Biochemist: The target is an MmcQ/YjbR family DNA-binding protein from a Verrucomicrobiales bacterium: MVDSKPVQFIRGTATALPEVEEGSVCNKTAFKAGKKNFLFLGSDGEGYDVKLKLQESLEEAAEFSTGQGESINVGSNGWVDLEFSHDKSLPQPVLVRWIRESYQLLVPRKLHSKLEGN

The starting antibody Fv, with heavy (HC) and light (LC) chains each numbered sequentially: VH: EVQLVESGGGLVQPGGSLRLSCAASGFTIRDYYMHWVRQAPGKGLEWVASISIKGGRRSYADSVKGRFTISADTSKNTAYLQMNSLRAEDTAVYYCARLPKYVYRGGRILPQGDYWGQGTLVTVSS VL: DIQMTQSPSSLSASVGDRVTITCRASQSIDDELAWYQQKPGKAPKLLIYSASTLESGVPSRFSGSRSGTDFTLTISSLQPEDFATYYCQQKFDFPRLTFGQGTKVEIK

Backbone model:
Amino acid sequence: MVDSKPVQFIRGTATALPEVEEGSVCNKTAFKAGKKNFLFLGSDGEGYDVKLKLQESLEEAAEFSTGQGESINVGSNGWVDLEFSHDKSLPQPVLVRWIRESYQLLVPRKLHSKLEGN
Amino acid sequence: EVQLVESGGGLVQPGGSLRLSCAASGFTIRDYYMHWVRQAPGKGLEWVASISIKGGRRSYADSVKGRFTISADTSKNTAYLQMNSLRAEDTAVYYCARLPKYVYRGGRILPQGDYWGQGTLVTVSS
Amino acid sequence: DIQMTQSPSSLSASVGDRVTITCRASQSIDDELAWYQQKPGKAPKLLIYSASTLESGVPSRFSGSRSGTDFTLTISSLQPEDFATYYCQQKFDFPRLTFGQGTKVEIK
Repeated sequence: MVDSKPVQFIRGTATALPEVEEGSVCNKTAFKAGKKNFLFLGSDGEGYDVKLKLQESLEEAAEFSTGQGESINVGSNGWVDLEFSHDKSLPQPVLVRWIRESYQLLVPRKLHSKLEGN
Repeated sequence: EVQLVESGGGLVQPGGSLRLSCAASGFTIRDYYMHWVRQAPGKGLEWVASISIKGGRRSYADSVKGRFTISADTSKNTAYLQMNSLRAEDTAVYYCARLPKYVYRGGRILPQGDYWGQGTLVTVSS
Repeated sequence: DIQMTQSPSSLSASVGDRVTITCRASQSIDDELAWYQQKPGKAPKLLIYSASTLESGVPSRFSGSRSGTDFTLTISSLQPEDFATYYCQQKFDFPRLTFGQGTKVEIK
């Protein structure tokens, strides 16, 4: 199955981070670095889903949850779930910031030195 | 107050079809994830399907994928579960539910409670 | 899929007993675990969310705790209305939800 444009963007954004490897968790692609998963991406014919961890952007995520055509669940302890049909997405700059934030929260700091070049 | 009322259960032969309804009041289903959860007699709870109207996505348990379709009609504030190709193992009480939605405010996560209907029995038997 | 292994499957207890029920996740789910109570013929009722936080109106004799992937529901002094079946439920793999198989608490 060919990835939709939003899925291609999320995968590309995640794999551009330092030392990222892809694995599988359940029915999803797990992106990890330093043996830590920081992004989970699921996709099927109906749409795609993303799970990532936020701290500084939690208020922003909650605001998207109340006002947009996208489906966002802000869970306990900072985990955020996104669920969209393939024709919907968050703005690309928002996705880049949130994916980078999740990486910074979960991946060991010794890998972070290369983020400044992105 | 929030209420969920399931209807449409009954006796059906294997291979048959049945459509369940979940009429919601006290909130607008467009703004929430809606779920179907079933419980076979004497057994535990099993998630079946979810719908996010804003996100435009539907999700299914592997045991029902391809046979069941979750949908919603926002003008009637009602969710539906269309069940096709029914099997004996689909016999269960079917609940619709609005499970907790957490709101982040002032550094705290505040739940909005869970709500369940009373369930509707589906029996698949020859 | 994330598997939730709940134990015991049933237990018998007397009013006043301390009861503990455990649930193990097949992988890390952080604190994204809820406990539900279900009485015969009724829909489940949320007791605890985020592993350890009591839902509004739930008596303080209920508590939840987490150690890694192991979660515990404790009833400090069992009351007659507590004879029910209890389920853990994870939402880490949202929108997919996984319930434990349940623990039936029966009167001795």

Structural biologist: Every structure and binding effect here is computed rather than measured.

Biochemist: What does HC Arg57Tyr do?

Structural biologist: Arg57 forms salt bridges with target Asp44 and Asp49, hydrogen-bonds to the Tyr48 backbone, and rests against Gly47 and Glu83. The swap is expected to reduce affinity. The variant has no reliable docking, probably because neutral tyrosine cannot complement this acidic patch.

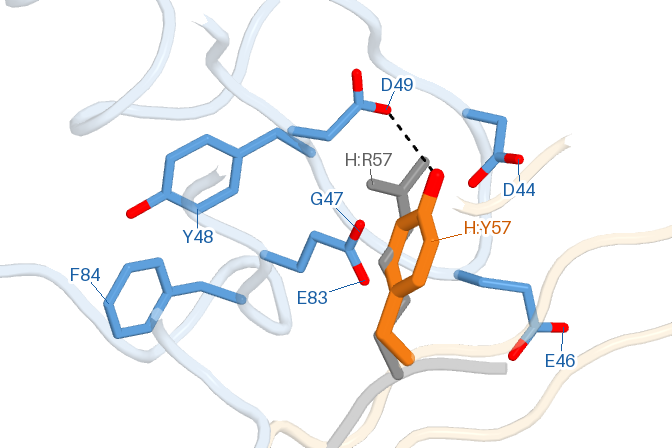
HC Arg57Tyr near target Asp44, Tyr48 and Asp49, with the old side chain gray, the new one orange and target residues blue. Throughout, dashed lines are the polar contacts of just the one model drawn; the text counts only contacts that most of the models share.

Biochemist: And HC Arg58Glu next door?

Structural biologist: Arg58 pairs with target Glu46. This variant is a poorer predicted binder. Its placement is uncertain, but the swap likely turns attraction into repulsion.

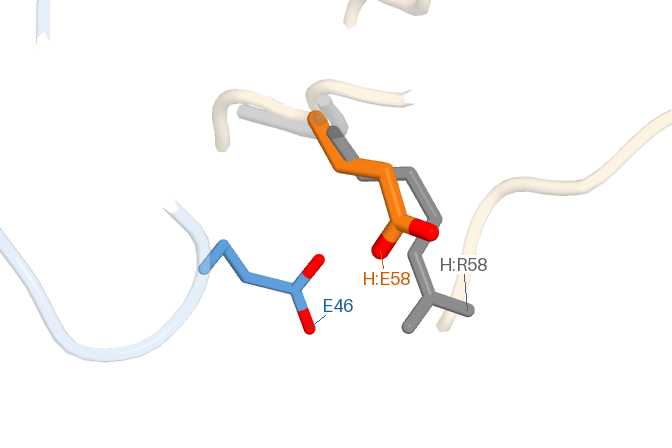
HC Arg58Glu beside target Glu46, overlaid on the parent's pose.

Biochemist: What about HC Lys54Arg + HC Arg57Asn + LC Phe92Asp?

Structural biologist: Lys54's backbone hydrogen-bonds to target Lys88, Arg57 holds the acidic patch, and Phe92 lies against target Phe40, Lys51 and Trp79. The calculation disfavors the combination and yields no dependable complex. Losing both a positive charge and an aromatic ring could explain it.

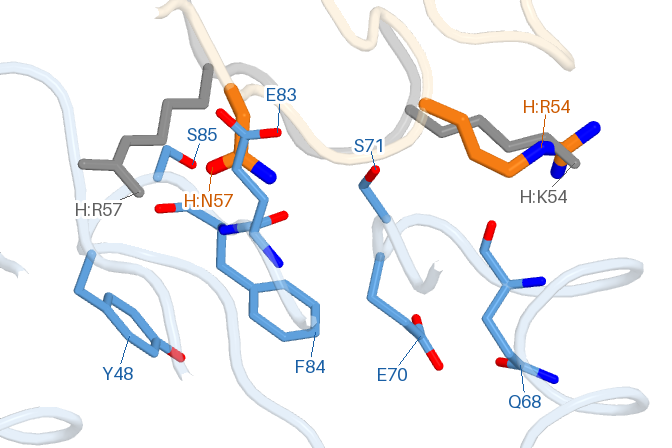
HC Lys54Arg + HC Arg57Asn near target Tyr48, Glu70 and Glu83, overlaid on the parent's pose.

Biochemist: How does HC Ser52Asn + HC Gly55Ser + HC Gly56Ile + LC Lys91Tyr fare?

Structural biologist: Ser52 hydrogen-bonds to target Ser71, and Gly55 to Ser85, backbone to backbone. Gly56 only grazes target Glu46, as Lys91 does Lys51 and Asn73. The variant is a far better predicted binder and becomes the parent.

Asn52 keeps the Ser71 bond and adds target Glu83, which also bonds to Ser55 and to HC Tyr33, previously Ser71's partner. Ile56 makes only light contact, while Tyr91 touches and hydrogen-bonds to target Ser76. Surrounding a carboxylate with donors plausibly helps, though no swap can be credited alone.

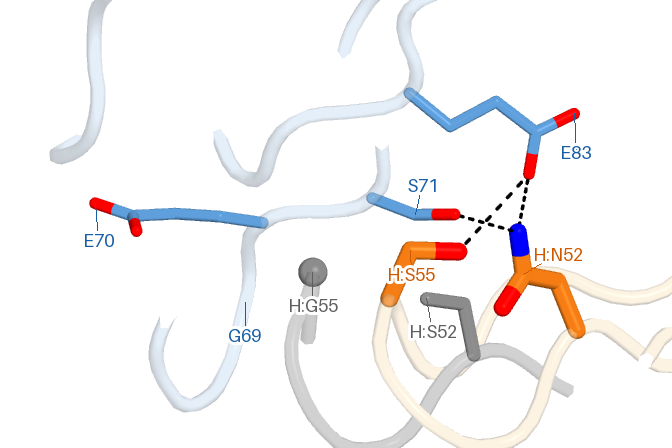
HC Ser52Asn + HC Gly55Ser near target Ser71 and Glu83.

Biochemist: From there, HC Arg58Thr + HC Lys101Gln + LC Phe94Ser?

Structural biologist: Arg58 still pairs with target Glu46, Lys101 has no lasting contact, and Phe94 now just brushes target Lys28 and Asp81. Together the swaps are expected to enhance affinity, so this is the new parent. Thr58 hydrogen-bonds to Glu46 through both backbone and side chain, Gln101 skims target Asn73, and Ser94 has no stable partner. Glu46 apparently accepts a neutral donor in place of a charge.

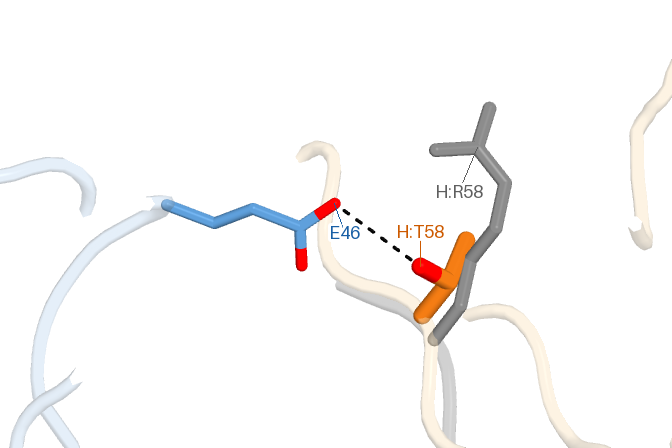
HC Arg58Thr beside target Glu46.

Biochemist: What happens with HC Arg57Tyr + HC Tyr102Trp + LC Phe92Tyr?

Structural biologist: Arg57 bridges target Asp44 and Asp49, Tyr102 covers Gly75 and Ser76, and Phe92 sits against Phe40, Lys51 and Trp79. The variant is strongly disfavored by the calculation, with no settled binding mode. Arg57Tyr was unfavorable alone, making it a suspect, though the larger aromatics may contribute.

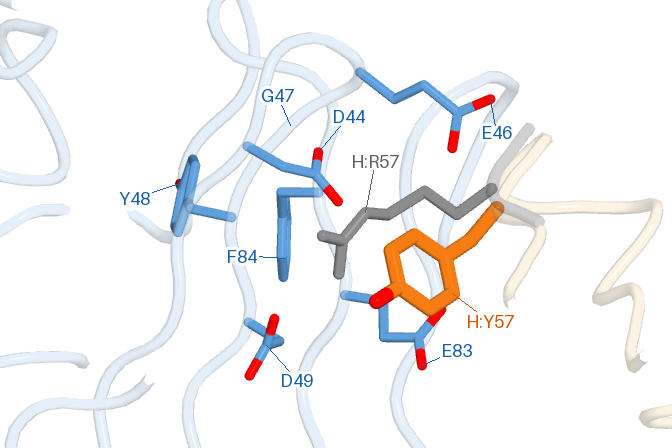
HC Arg57Tyr near target Asp44 and Asp49, overlaid on the parent's pose.

Biochemist: And restoring the starting residues with HC Asn52Ser + HC Ser55Gly + HC Ile56Gly + LC Tyr91Lys?

Structural biologist: Asn52 and Ser55 bond to target Glu83, Ile56 now leans on Gln68 and Gly69, and Tyr91 holds Ser76. The reversal is expected to reduce affinity sharply. No reliable complex emerges, which supports the value of these residues as a group.

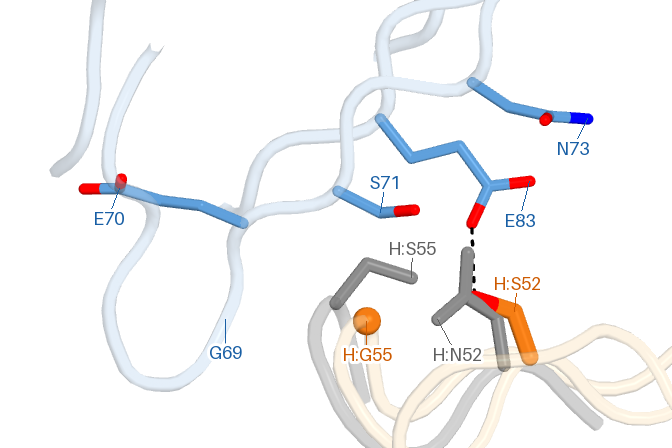
HC Asn52Ser + HC Ser55Gly near target Ser71 and Glu83.

Biochemist: What of HC Ser55Gly + HC Arg57Thr + LC Ser50Asp?

Structural biologist: Ser55 bonds to target Glu83, Arg57 to Asp44 and Asp49, and Ser50 to Ser76. This is a much poorer predicted binder, with its position unresolved. Glycine has no hydroxyl and threonine no charge, so the acidic residues probably lose their partners.

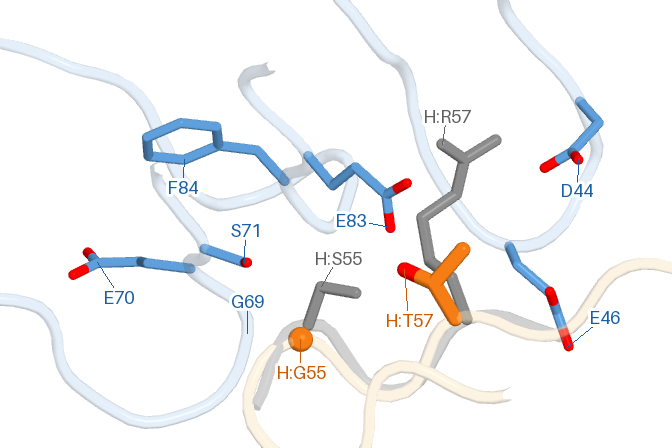
HC Ser55Gly + HC Arg57Thr near target Asp44 and Glu83, overlaid on the parent's pose.

Biochemist: How about HC Ile56Lys + HC Tyr102Asn + HC Ile109Thr + LC Gln27Val?

Structural biologist: Ile56 contacts target Gln68 and Gly69, Tyr102 and Ile109 together cover Val74 through Ser76, and Gln27 grazes Val25. The calculation disfavors this heavily. Val27 settles against Val25 and the LC gains bonds to target Asn77, but Lys56 makes only glancing contact, Asn102 keeps just Gly75, and Thr109 disengages. LC Ser50 and Tyr91 also release Ser76. Smaller polar side chains seem to leave that loop uncovered.

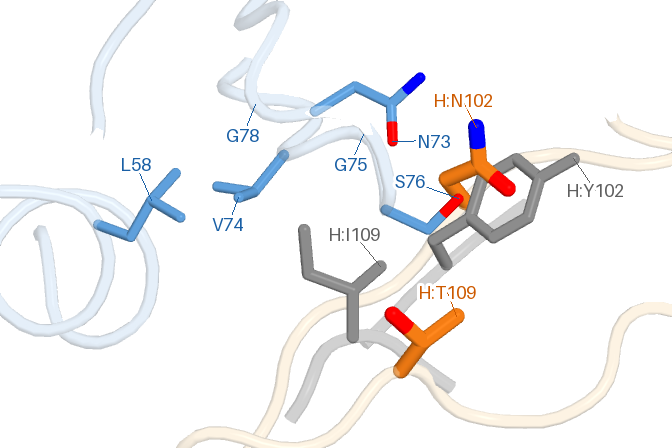
HC Tyr102Asn + HC Ile109Thr near target Val74, Gly75 and Ser76.

Biochemist: And HC Tyr33Phe + HC Ile56Asn + HC Thr58Leu + HC Tyr102Glu?

Structural biologist: Tyr33 hydrogen-bonds to target Glu83 and Thr58 to Glu46, while Ile56 lies on Gln68 and Gly69, and Tyr102 on Gly75 and Ser76. A large reduction in affinity is expected. Leu58 loses steady contact, the other new residues hardly reach the target, and LC Tyr91 loses its Ser76 bond. Removing hydroxyls from the glutamates while thinning the packing is the likely cost.

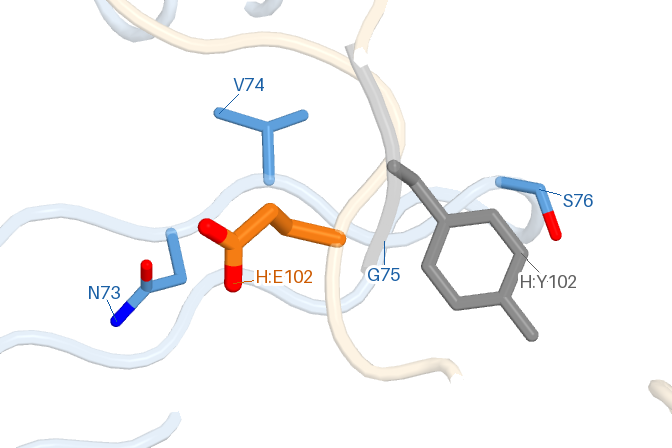
HC Tyr102Glu near target Asn73, Val74, Gly75 and Ser76.

Biochemist: What does LC Ser50Ala + LC Phe92Asp + LC Pro95Asp give?

Structural biologist: Ser50 bonds to target Ser76, Phe92 lies against Phe40, Lys51 and Trp79, and Pro95 brushes Glu83. It is a far poorer predicted binder, without a trustworthy docking. Aspartate probably suits neither the aromatic patch nor the neighborhood of Glu83, and alanine cannot replace the hydroxyl.

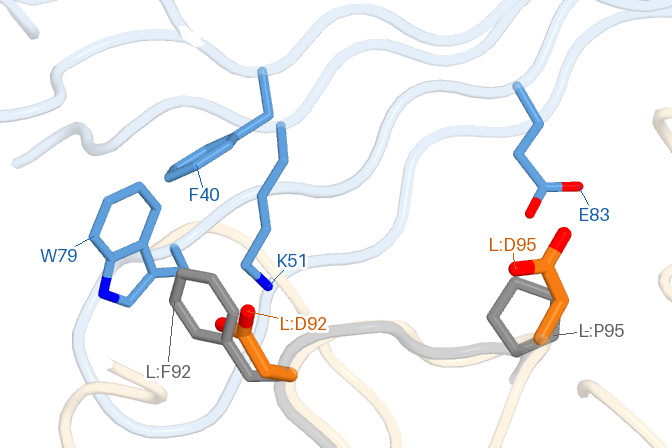
LC Phe92Asp + LC Pro95Asp near target Phe40, Trp79 and Glu83, overlaid on the parent's pose.

Biochemist: What about HC Ile109Leu alone?

Structural biologist: Ile109 nestles against target Val74 and Ser76. The swap is expected to reduce affinity greatly. Leucine keeps Val74 but loses Ser76, and LC Tyr91 no longer fits closely against Ser76, although LC Asp31 gains a bond to target Asn77. Since the two side chains are isomers, shape appears to matter here.

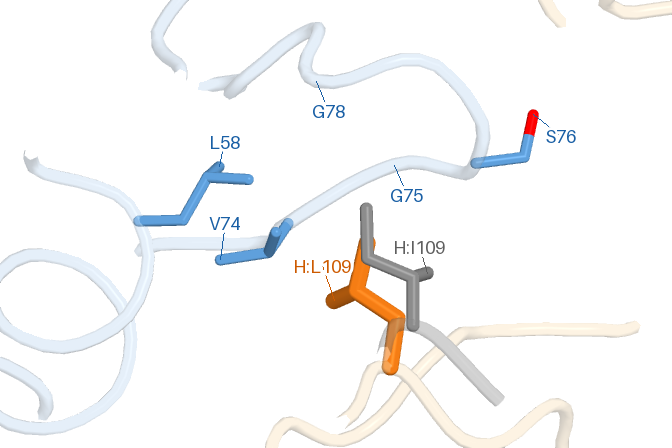
HC Ile109Leu near target Val74 and Ser76.

Biochemist: And HC Pro100Asn?

Structural biologist: Pro100 has no persistent target contact. The calculation favors the swap, and the variant becomes the parent. Asn100 has no steady partner either, so contacts do not explain the gain. Removing proline's constraint may let CDR-H3 settle differently.

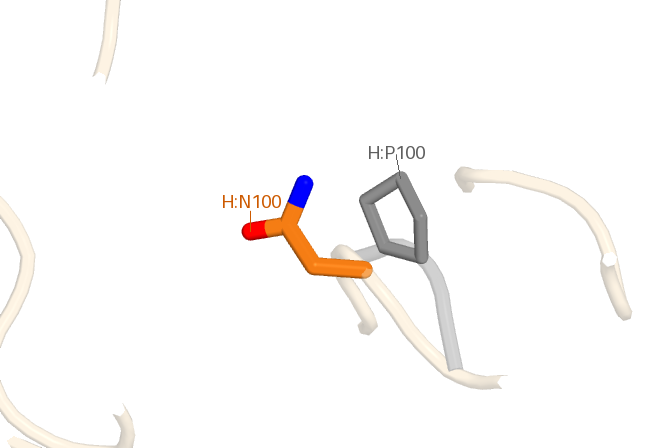
HC Pro100Asn, with no target residue near enough to draw.

Biochemist: How does HC Tyr33Asn + HC Ser55Lys + HC Tyr102Ile do?

Structural biologist: Tyr33 and Ser55 hydrogen-bond to target Glu83, and Tyr102 covers Gly75 and Ser76. The variant is strongly disfavored by the calculation, and its placement is unclear. Lysine complements Glu83 in charge but may be too long, while asparagine may fall short of tyrosine's reach.

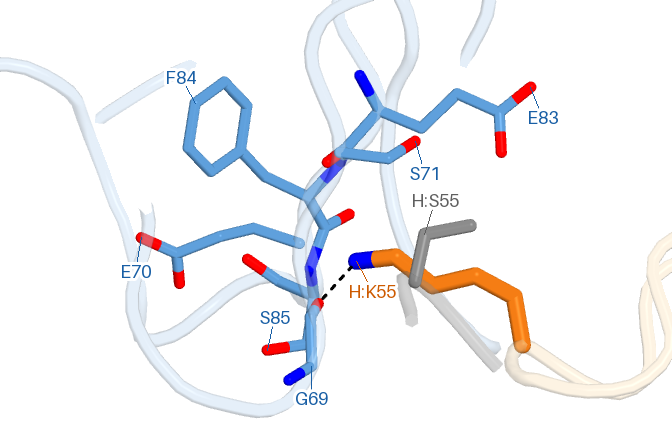
HC Ser55Lys near target Glu70, Ser71 and Glu83.

Biochemist: And HC Lys54Leu + HC Arg57Asn + LC Phe92Tyr?

Structural biologist: Lys54 now bonds backbone to backbone with target Gly69, Arg57 bridges Asp44 and Asp49, and Phe92 meets Phe40, Lys51 and Trp79. This is a much poorer predicted binder, with no convincing complex. Losing Arg57's charge is again a plausible cause, though not isolated here.

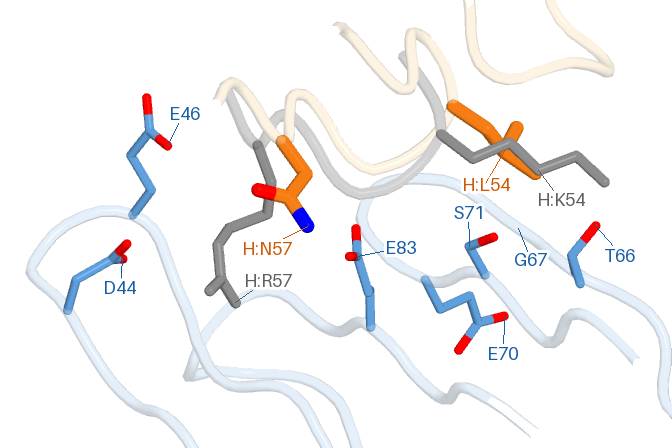
HC Lys54Leu + HC Arg57Asn near target Asp44, Glu46 and Thr66, overlaid on the parent's pose.

Biochemist: Which design comes out best?

Structural biologist: The one carrying HC Ser52Asn + Gly55Ser + Gly56Ile + Arg58Thr + Pro100Asn + Lys101Gln and LC Lys91Tyr + Phe94Ser. It is a far better predicted binder than the start, with a confidently modelled interface: VH: EVQLVESGGGLVQPGGSLRLSCAASGFTIRDYYMHWVRQAPGKGLEWVASINIKSIRTSYADSVKGRFTISADTSKNTAYLQMNSLRAEDTAVYYCARLNQYVYRGGRILPQGDYWGQGTLVTVSS VL: DIQMTQSPSSLSASVGDRVTITCRASQSIDDELAWYQQKPGKAPKLLIYSASTLESGVPSRFSGSRSGTDFTLTISSLQPEDFATYYCQQYFDSPRLTFGQGTKVEIK

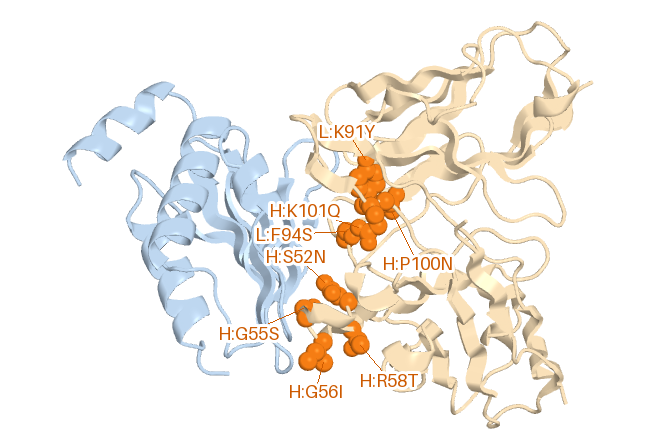
The final complex, with the target pale blue, the binder pale orange and side chains differing from the start as orange spheres.

Biochemist: So what does this target want?

Structural biologist: On its acidic side, the predictions favor HC Arg57 against target Asp44 and Asp49, with neutral hydrogen-bond donors nearby: HC Tyr33, Asn52 and Ser55 around Glu83, and HC Thr58 at Glu46. The target's Val74 to Ser76 stretch suits close packing from HC Tyr102 and Ile109, plus hydrogen bonds from LC Ser50 and Tyr91. Asparagine is favored over proline at HC 100.

LC Phe92 supplies a ring for target Phe40 and Trp79, although it was never changed alone. Also present, but untested, are HC Tyr104 against the helix at target Leu58, and LC Asp30, Glu32 and Asp93 paired with target Lys53, Lys51 and Lys28.

The predictions argue against removing the charge at HC 57, placing an acid at HC 58, stripping donors from around target Glu83, and loosening the fit around target Ser76, even by exchanging isoleucine for leucine.